# Substitutions in a nanobody facing a bacterial ester cyclase

The nanobody covers a largely hydrophobic face of a bacterial ester cyclase, formed mainly by β-strands. All structures and binding changes described here are computed from modelled interfaces rather than measured.

Target: MSSNLEGNKALGRRFFAAIESGNFSVFDEIVTQDYDDHLAGQGRGREALKQYFAGLHSAFADLKLPISAIVAEGDQVAVLNAVRGTHKGDFAGVKATGREINTMAFRLYRIENGHLAEHWEVADFSTLMQQLQG

Starting nanobody: QVQLQESGGGLVQPGGSLRLSCAASGLISRLALYSWYRQAPGKERELVATTFVAGDVEQYADSVKGRFTISRDNAKNTVSLQMNSLKPEDTAVYYCNLATIRRGKLYQYWGQGTQVTVSS

Here is the predicted structure of the unmutated complex.
């Protein structure tokens, strides 16, 4: 059944737009309450997700997550995106440096009843830390 | 289970070219990511280039942009890295990586690596 693949991709795009704008109330419409994020150190659930991205906005000014590719298959959506911003606050134990970041992330989401329900990520953390440390 | 085999490394002079290839065995999801990493002696492994299995999208490390090109042939389950205008600082072991998710778990598969040496 492929009838909702475009809808699932649109859900992914709406999620990324909400992250970039800092409008996390959108998560109440599109993310499940018990959202299962497999990224280590993350709290579970929608409210923890809001807190995580609020922290990311505190660490990086002008945060952008441009999508390079988005593909849907079954109940899953895969996203390849850049992570861009200016390092203005504490992140991963590094105080603000004013440096620009530009790195890559690969993300997979499971969709449940029109909501993002589960997430996995491969991020280029090594490049990010190198960019912060100069 | 996926297995990766790199080939194409070698010794070249500065300004030369090499083409690395990586053959993947097993079933590859459309929701997977091919990457090339490299590791020079005494340095951390770093991402060089990446491409999405299901899309015509590539990303590159700043140090190789404009010189390296990643490409894939999904019918043959291969990913390649064309490396032009090679410099001594490109000397490293280059590794093929595939990231995919099966039954709710992230798997990454690594090749054994192929040596690239750029020396006059």
């Amino acid at each position: 059944m492929s009838s909702n693949l475009e809808g699932n991709k649109a859900l992914g795009r709406r999620f990324f737009a909400a992250i970039e704008s800092g409008n996390f109330s959108v998560f109440d419409e599109i993310v499940t309450q018990d959202y299962d994020d497999h990224l280590a150190g993350q709290g579970r659930g929608r409210e923890a997700l809001k807190q995580y991205f609020a922290g990311l906005h505190s660490a990086f000014a002008d945060l952008k997550l441009p999508i390079s590719a988005i593909v849907a298959e079954g109940d899953q959506v895969a996203v390849l995106n850049a992570v861009r911003g200016t390092h203005k606050g504490d992140f991963a134990g590094v105080k603000a440096t004013g440096r620009e970041i530009n790195t890559m992330a690969f993300r997979l989401y499971r969709i449940e009843n029109g909501h993002l329900a589960e997430h996995w990520e491969v991020a280029d953390f090594s490049t990010l830390m190198q960019q912060l440390q100069g | 289970q996926v297995q990766l085999q790199e080939s194409g490394g070698g010794l070249v002079q500065p300004g030369g070219s090499l083409r690395l290839s990586c053959a993947a065995s097993g079933l590859i999801s459309r929701l997977a990511l091919y990457s090339w990493y490299r590791q020079a002696p005494g340095k951390e492994r770093e991402l060089v280039a990446t491409t999405f299995v299901a899309g015509d999208v590539e990303q590159y490390a700043d140090s190789v942009k404009g010189r390296f090109t990643i490409s894939r042939d999904n019918a043959k389950n291969t990913v390649s890295l064309q490396m032009n205008s090679l410099k001594p600082e490109d000397t490293a072991v280059y590794y093929c990586n595939l990231a995919t998710i099966r039954r709710g778990k992230l798997y990454q598969y690594w090749g054994q690596g192929t040596q690239v040496t750029v020396s006059s």

Numbering is sequential along each chain, not by an antibody convention. Substitutions are always in the binder, and each variant is built on and compared with the incumbent, the best design so far.

## 1. Position 28

I to D at position 28 seems to enhance predicted affinity. Neither CDR1 residue touches the target steadily, so the effect is presumably indirect. Elsewhere, binder Y37 and A99 gain packing, and the G104 backbone hydrogen-bonds to target Q76, while binder L31 and F52 lose some contacts. The substitution is carried forward.

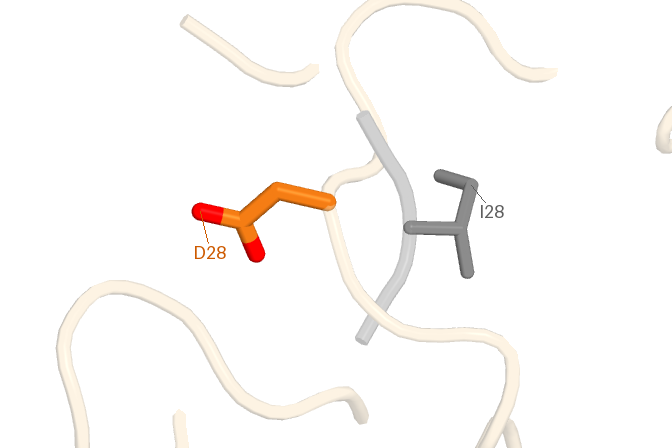
I to D at position 28, with the old side chain gray and the new orange; target residues, blue in close-ups, are too distant to appear. Only one of the repeated predictions is pictured each time, with dashes for its possible hydrogen bonds; the discussion ignores those that don't recur across predictions.

## 2. Positions 99 and 104

With A to T at position 99 and G to Y at position 104, predicted binding gets far worse, and no reliable pose emerges. In the incumbent's CDR3, A99 rests on target F106 and V122, and G104 bonds to target Q76. Either larger residue might crowd its site.

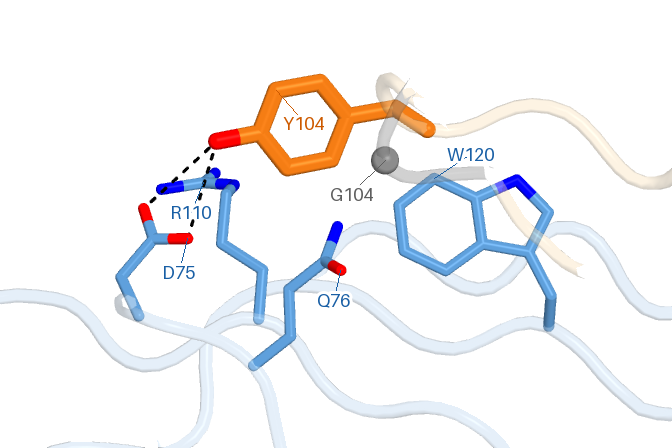
G to Y at position 104, with target D75, Q76, R110 and W120.

## 3. Position 106

If L to T is made at position 106, expected binding drops sharply, and the complex cannot be modelled with confidence. This CDR3 leucine lies across target F106, R107, L108, W120, E121 and V122. Shorter, polar threonine probably cannot fill that mostly nonpolar site.

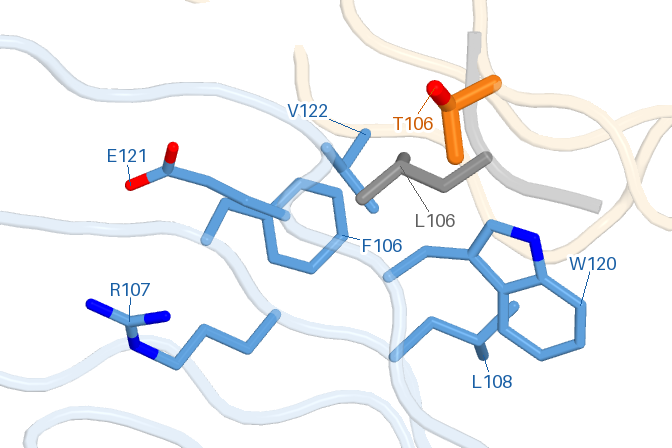
L to T at position 106, with target F106, L108, W120 and V122.

## 4. Positions 99 and 106

A to V at position 99 with L to N at position 106 signals a possible affinity loss in the model. The binder adopts a different pose: V99 meets target W120 instead of F106 and V122, and N106 has no lasting contact. A polar amide plausibly suits the leucine's site poorly, although either substitution could contribute.

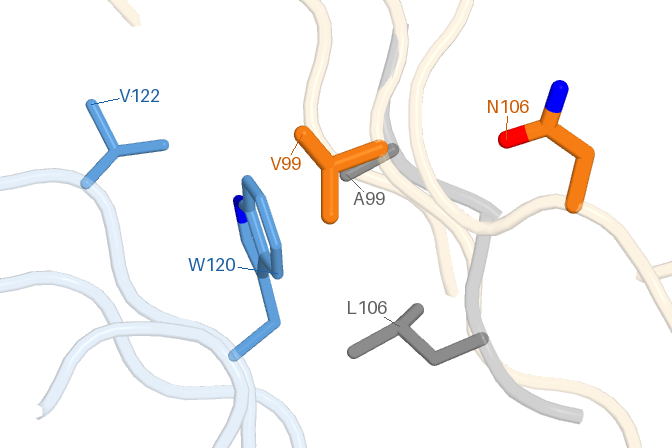
L to N at position 106 and A to V at position 99 near target W120 and V122, with the old binder laid onto the new pose.

## 5. Positions 33 and 50

L to V at position 33 with T to K at position 50 seems to diminish predicted affinity greatly, leaving the pose uncertain. Binder L33 in CDR1 normally packs against target L80 and F106, while T50 in CDR2 grazes target M104. Valine may fall short, or lysine may bring charge into nonpolar surroundings.

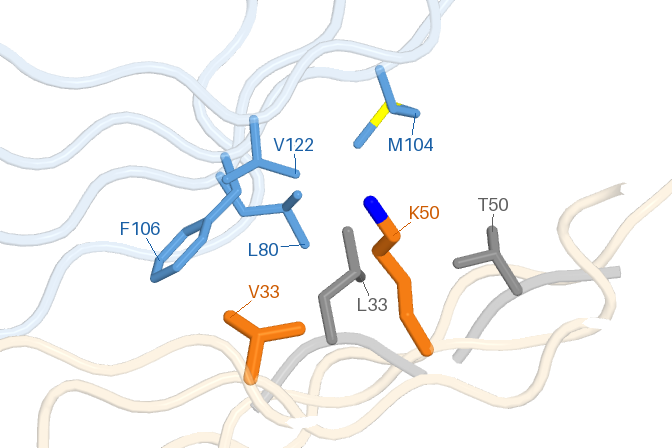
L to V at position 33 and T to K at position 50, with target L80, M104 and F106.

## 6. Positions 33 and 52

For L to Y at position 33 with F to L at position 52, computed binding gets much worse. The pose shifts. Y33 leaves target L80, keeps F106, reaches L108 and V122, and hydrogen-bonds to the R107 backbone. In CDR2, F52 covered target A69, L80 and F106, whereas leucine only brushes F106. The new bond apparently cannot offset the lost packing.

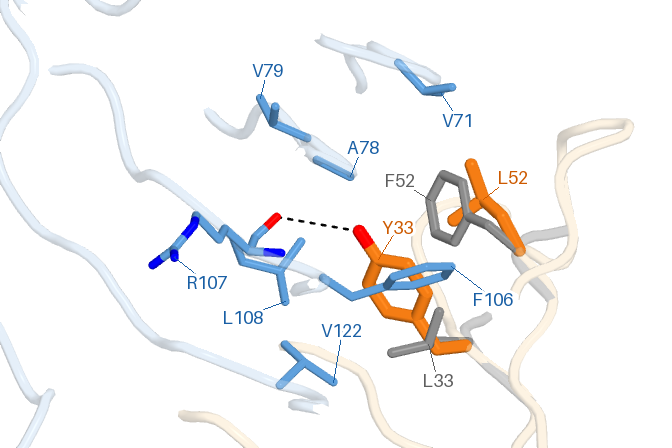
L to Y at position 33 and F to L at position 52 near target A78, F106 and R107, with the old binder laid onto the new pose.

## 7. Position 33

If L to G is made at position 33, predicted binding falls steeply, with no dependable pose. This lone substitution removes the side chain covering target L80 and F106, suggesting that this packing matters, though glycine may also loosen the loop.

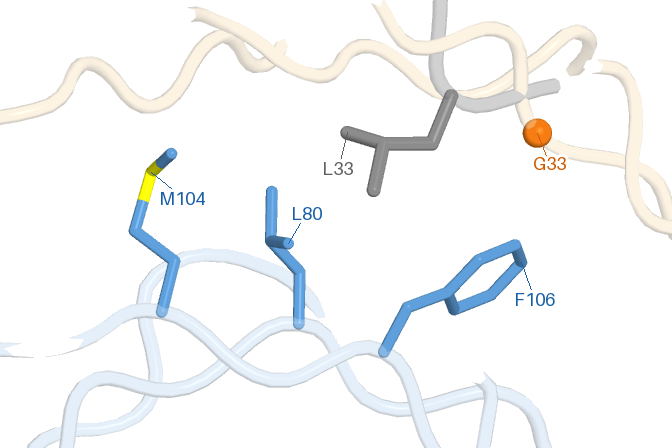
L to G at position 33, with target L80, M104 and F106.

## 8. Positions 104 and 106

G to L at position 104 with L to M at position 106 points to a large predicted affinity loss. The model finds no convincing placement. Leucine may disturb the backbone geometry that reaches target Q76, or flexible methionine may fit less snugly between target F106 and W120.

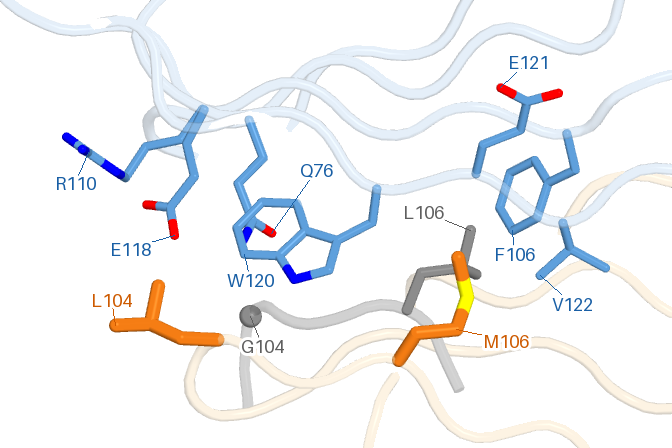
G to L at position 104 and L to M at position 106, with target Q76, F106 and W120.

## 9. Positions 33 and 106

L to Y at position 33 with L to I at position 106 seems to diminish modelled affinity severely. In a shifted pose, Y33 hydrogen-bonds to the backbone of target V79 and R107. I106 keeps target L108 and W120 and adds H119, but loses F106, R107, E121 and V122. Shape, as well as hydrophobicity, probably matters at one or both positions.

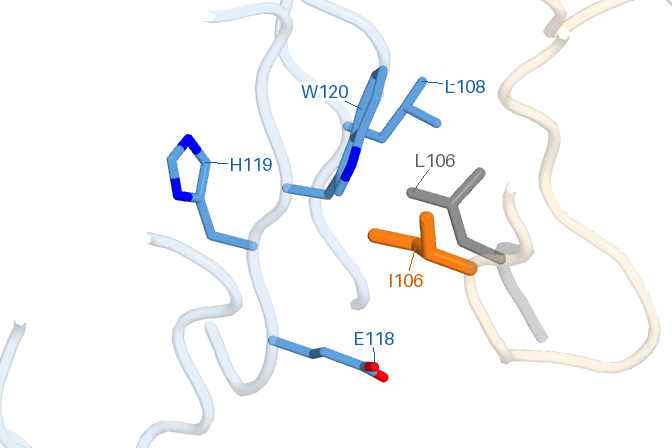
L to I at position 106 near target L108, H119 and W120, with the old binder laid onto the new pose.

## 10. Positions 33 and 52

With L to I at position 33 and F to Y at position 52, expected binding gets far worse, and the pose is unresolved. Both original residues press on target L80 and F106, which may tolerate neither altered branching nor an added hydroxyl.

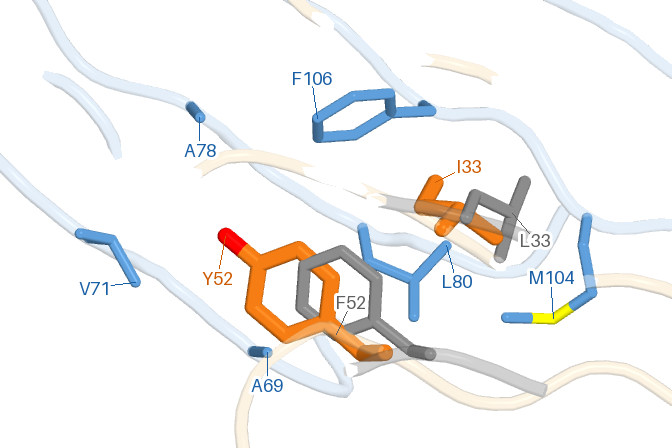
L to I at position 33 and F to Y at position 52, with target A69, L80 and F106.

## 11. Positions 57 and 107

If V to I at position 57 accompanies Y to D at position 107, predicted binding goes up. I57 in CDR2 keeps valine's contacts with target S68 and L80, perhaps filling the space better. D107 in CDR3 skims target V122, where tyrosine had no steady partner. Neither can be credited alone, and both are retained.

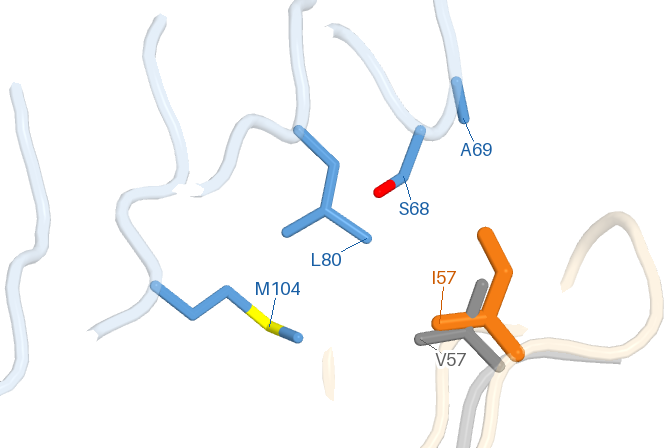
V to I at position 57, with target S68, A69, L80 and M104.

## 12. Positions 31 and 59

L to A at position 31 with Q to R at position 59 signals a possible affinity gain in the model. In CDR2, glutamine packed only against target M104; the longer arginine also covers T103 and hydrogen-bonds to N102, including its backbone. A31 loosens CDR1's hold on target V71, but binder S29 and R30 now bond to target E73. Both substitutions pass into the incumbent.

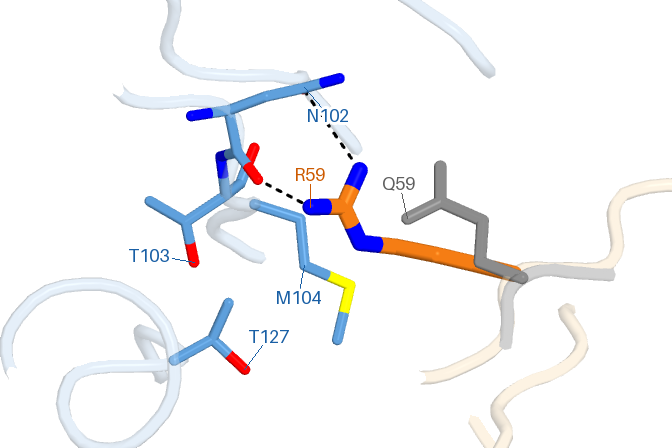
Q to R at position 59, with target N102, T103 and M104.

## 13. Positions 31 and 102

A to L at position 31 with R to Y at position 102 seems to enhance predicted affinity. The restored leucine packs against target V71 again, and the bonds to target E73 disappear. Binder position 102, in CDR3, has no persistent contact before or after, so contacts reveal no role for it. Both substitutions are kept.

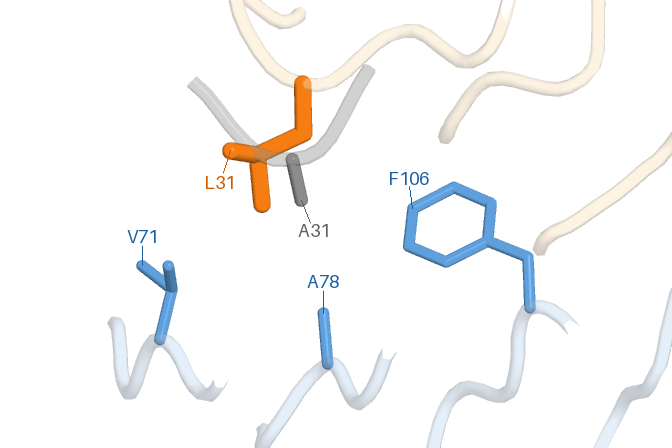
A to L at position 31, with target V71, A78 and F106.

## 14. Positions 59 and 106

For R to S at position 59 with L to W at position 106, computed binding gets much worse, and no trustworthy pose remains. Serine is probably too short to reach target N102, and tryptophan may overfill the site beside target W120.

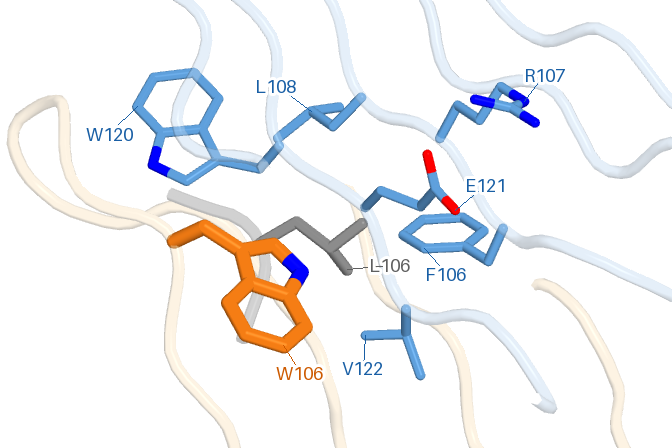
L to W at position 106, with target F106, L108, W120 and V122.

## 15. Positions 59 and 99

If R to Q at position 59 is combined with A to V at position 99, predicted binding drops sharply. Glutamine keeps target M104 but loses N102 and T103. V99 adds target F106 to alanine's contact with V122, although the added bulk may crowd the interface.

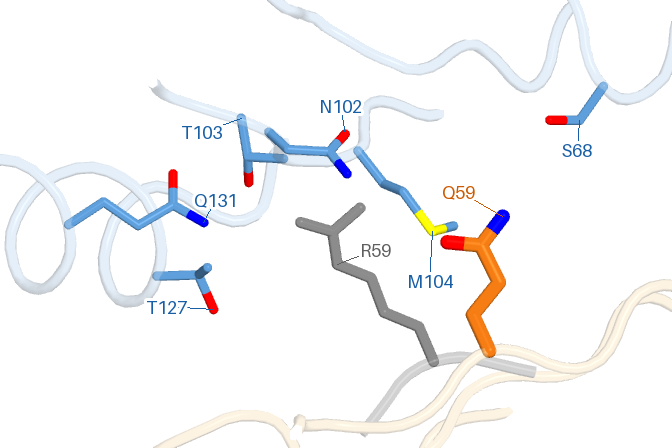
R to Q at position 59, with target N102, T103 and M104.

## 16. Positions 59 and 105

R to Q at position 59 with K to G at position 105 points to a possible loss of modelled affinity. Glutamine again forfeits the bonds to target N102 and scarcely meets M104. Glycine gives up most of the CDR3 lysine's packing against target W120. The recurring decline is consistent with a useful role for arginine, without isolating it.

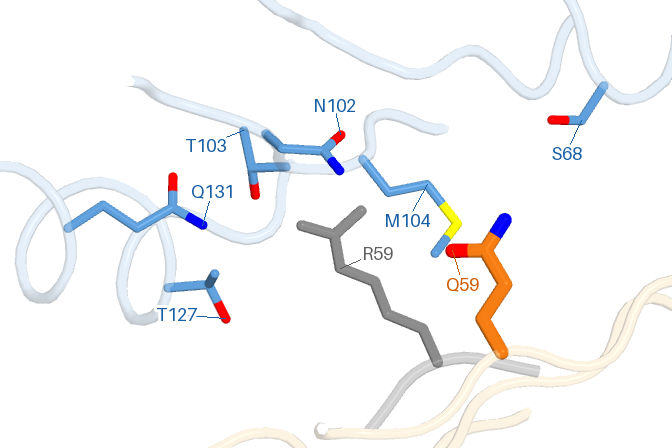
R to Q at position 59, with target S68, N102 and M104.

## 17. Positions 31 and 99

L to I at position 31 with A to L at position 99 seems to diminish predicted affinity greatly, and the binder cannot be placed with confidence. Isoleucine may sit poorly on target V71, or leucine may be too large beside target V122.

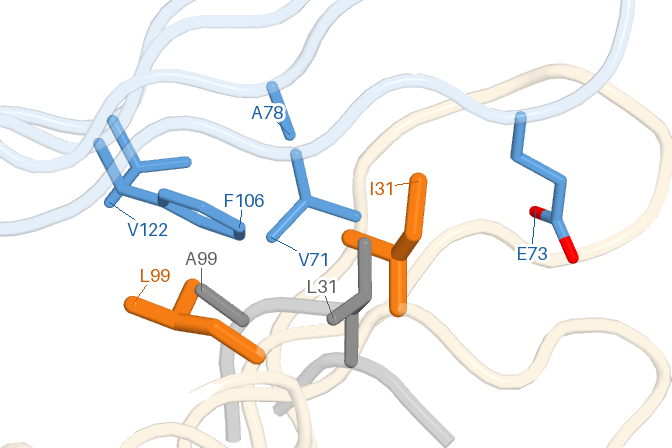
L to I at position 31 and A to L at position 99, with target V71, F106 and V122.

## What the target favors

The best design is variant 13, with a confidently modelled interface and predicted binding far better than the start. It carries D28, I57, R59, Y102 and D107.

Final nanobody: QVQLQESGGGLVQPGGSLRLSCAASGLDSRLALYSWYRQAPGKERELVATTFVAGDIERYADSVKGRFTISRDNAKNTVSLQMNSLKPEDTAVYYCNLATIYRGKLDQYWGQGTQVTVSS

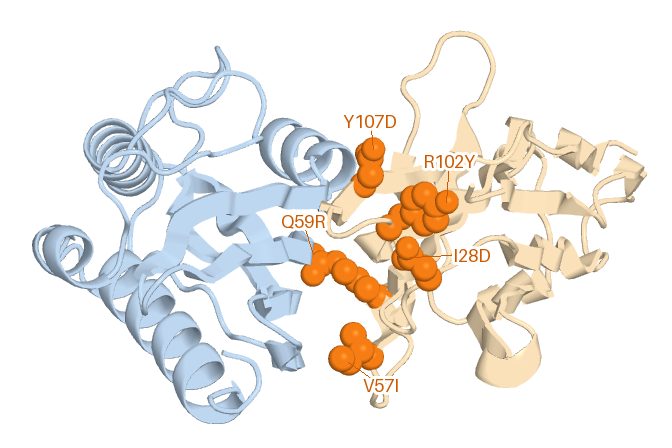
The final complex, with the target pale blue, the binder pale orange and side chains differing from the start as orange spheres.

The predictions favor a closely fitted hydrophobic core: binder L33 and F52 over target L80 and F106, and binder L106 among target F106, L108, W120 and V122. The two leucines have the firmest support, since replacing either alone is very costly.

Around this core, evidence from paired substitutions favors aliphatic residues at binder positions 31 and 57, against target V71 and L80 respectively, and a long hydrogen-bond donor, R59, reaching target N102. Binder K105 lies against target W120, and framework E46 and L47 add hydrogen bonds to target Q130 and S126.

The predictions argue against enlarging binder A99 or G104, which fares poorly in every combination tried, and against reshaping the core or making it polar, even when new hydrogen bonds result.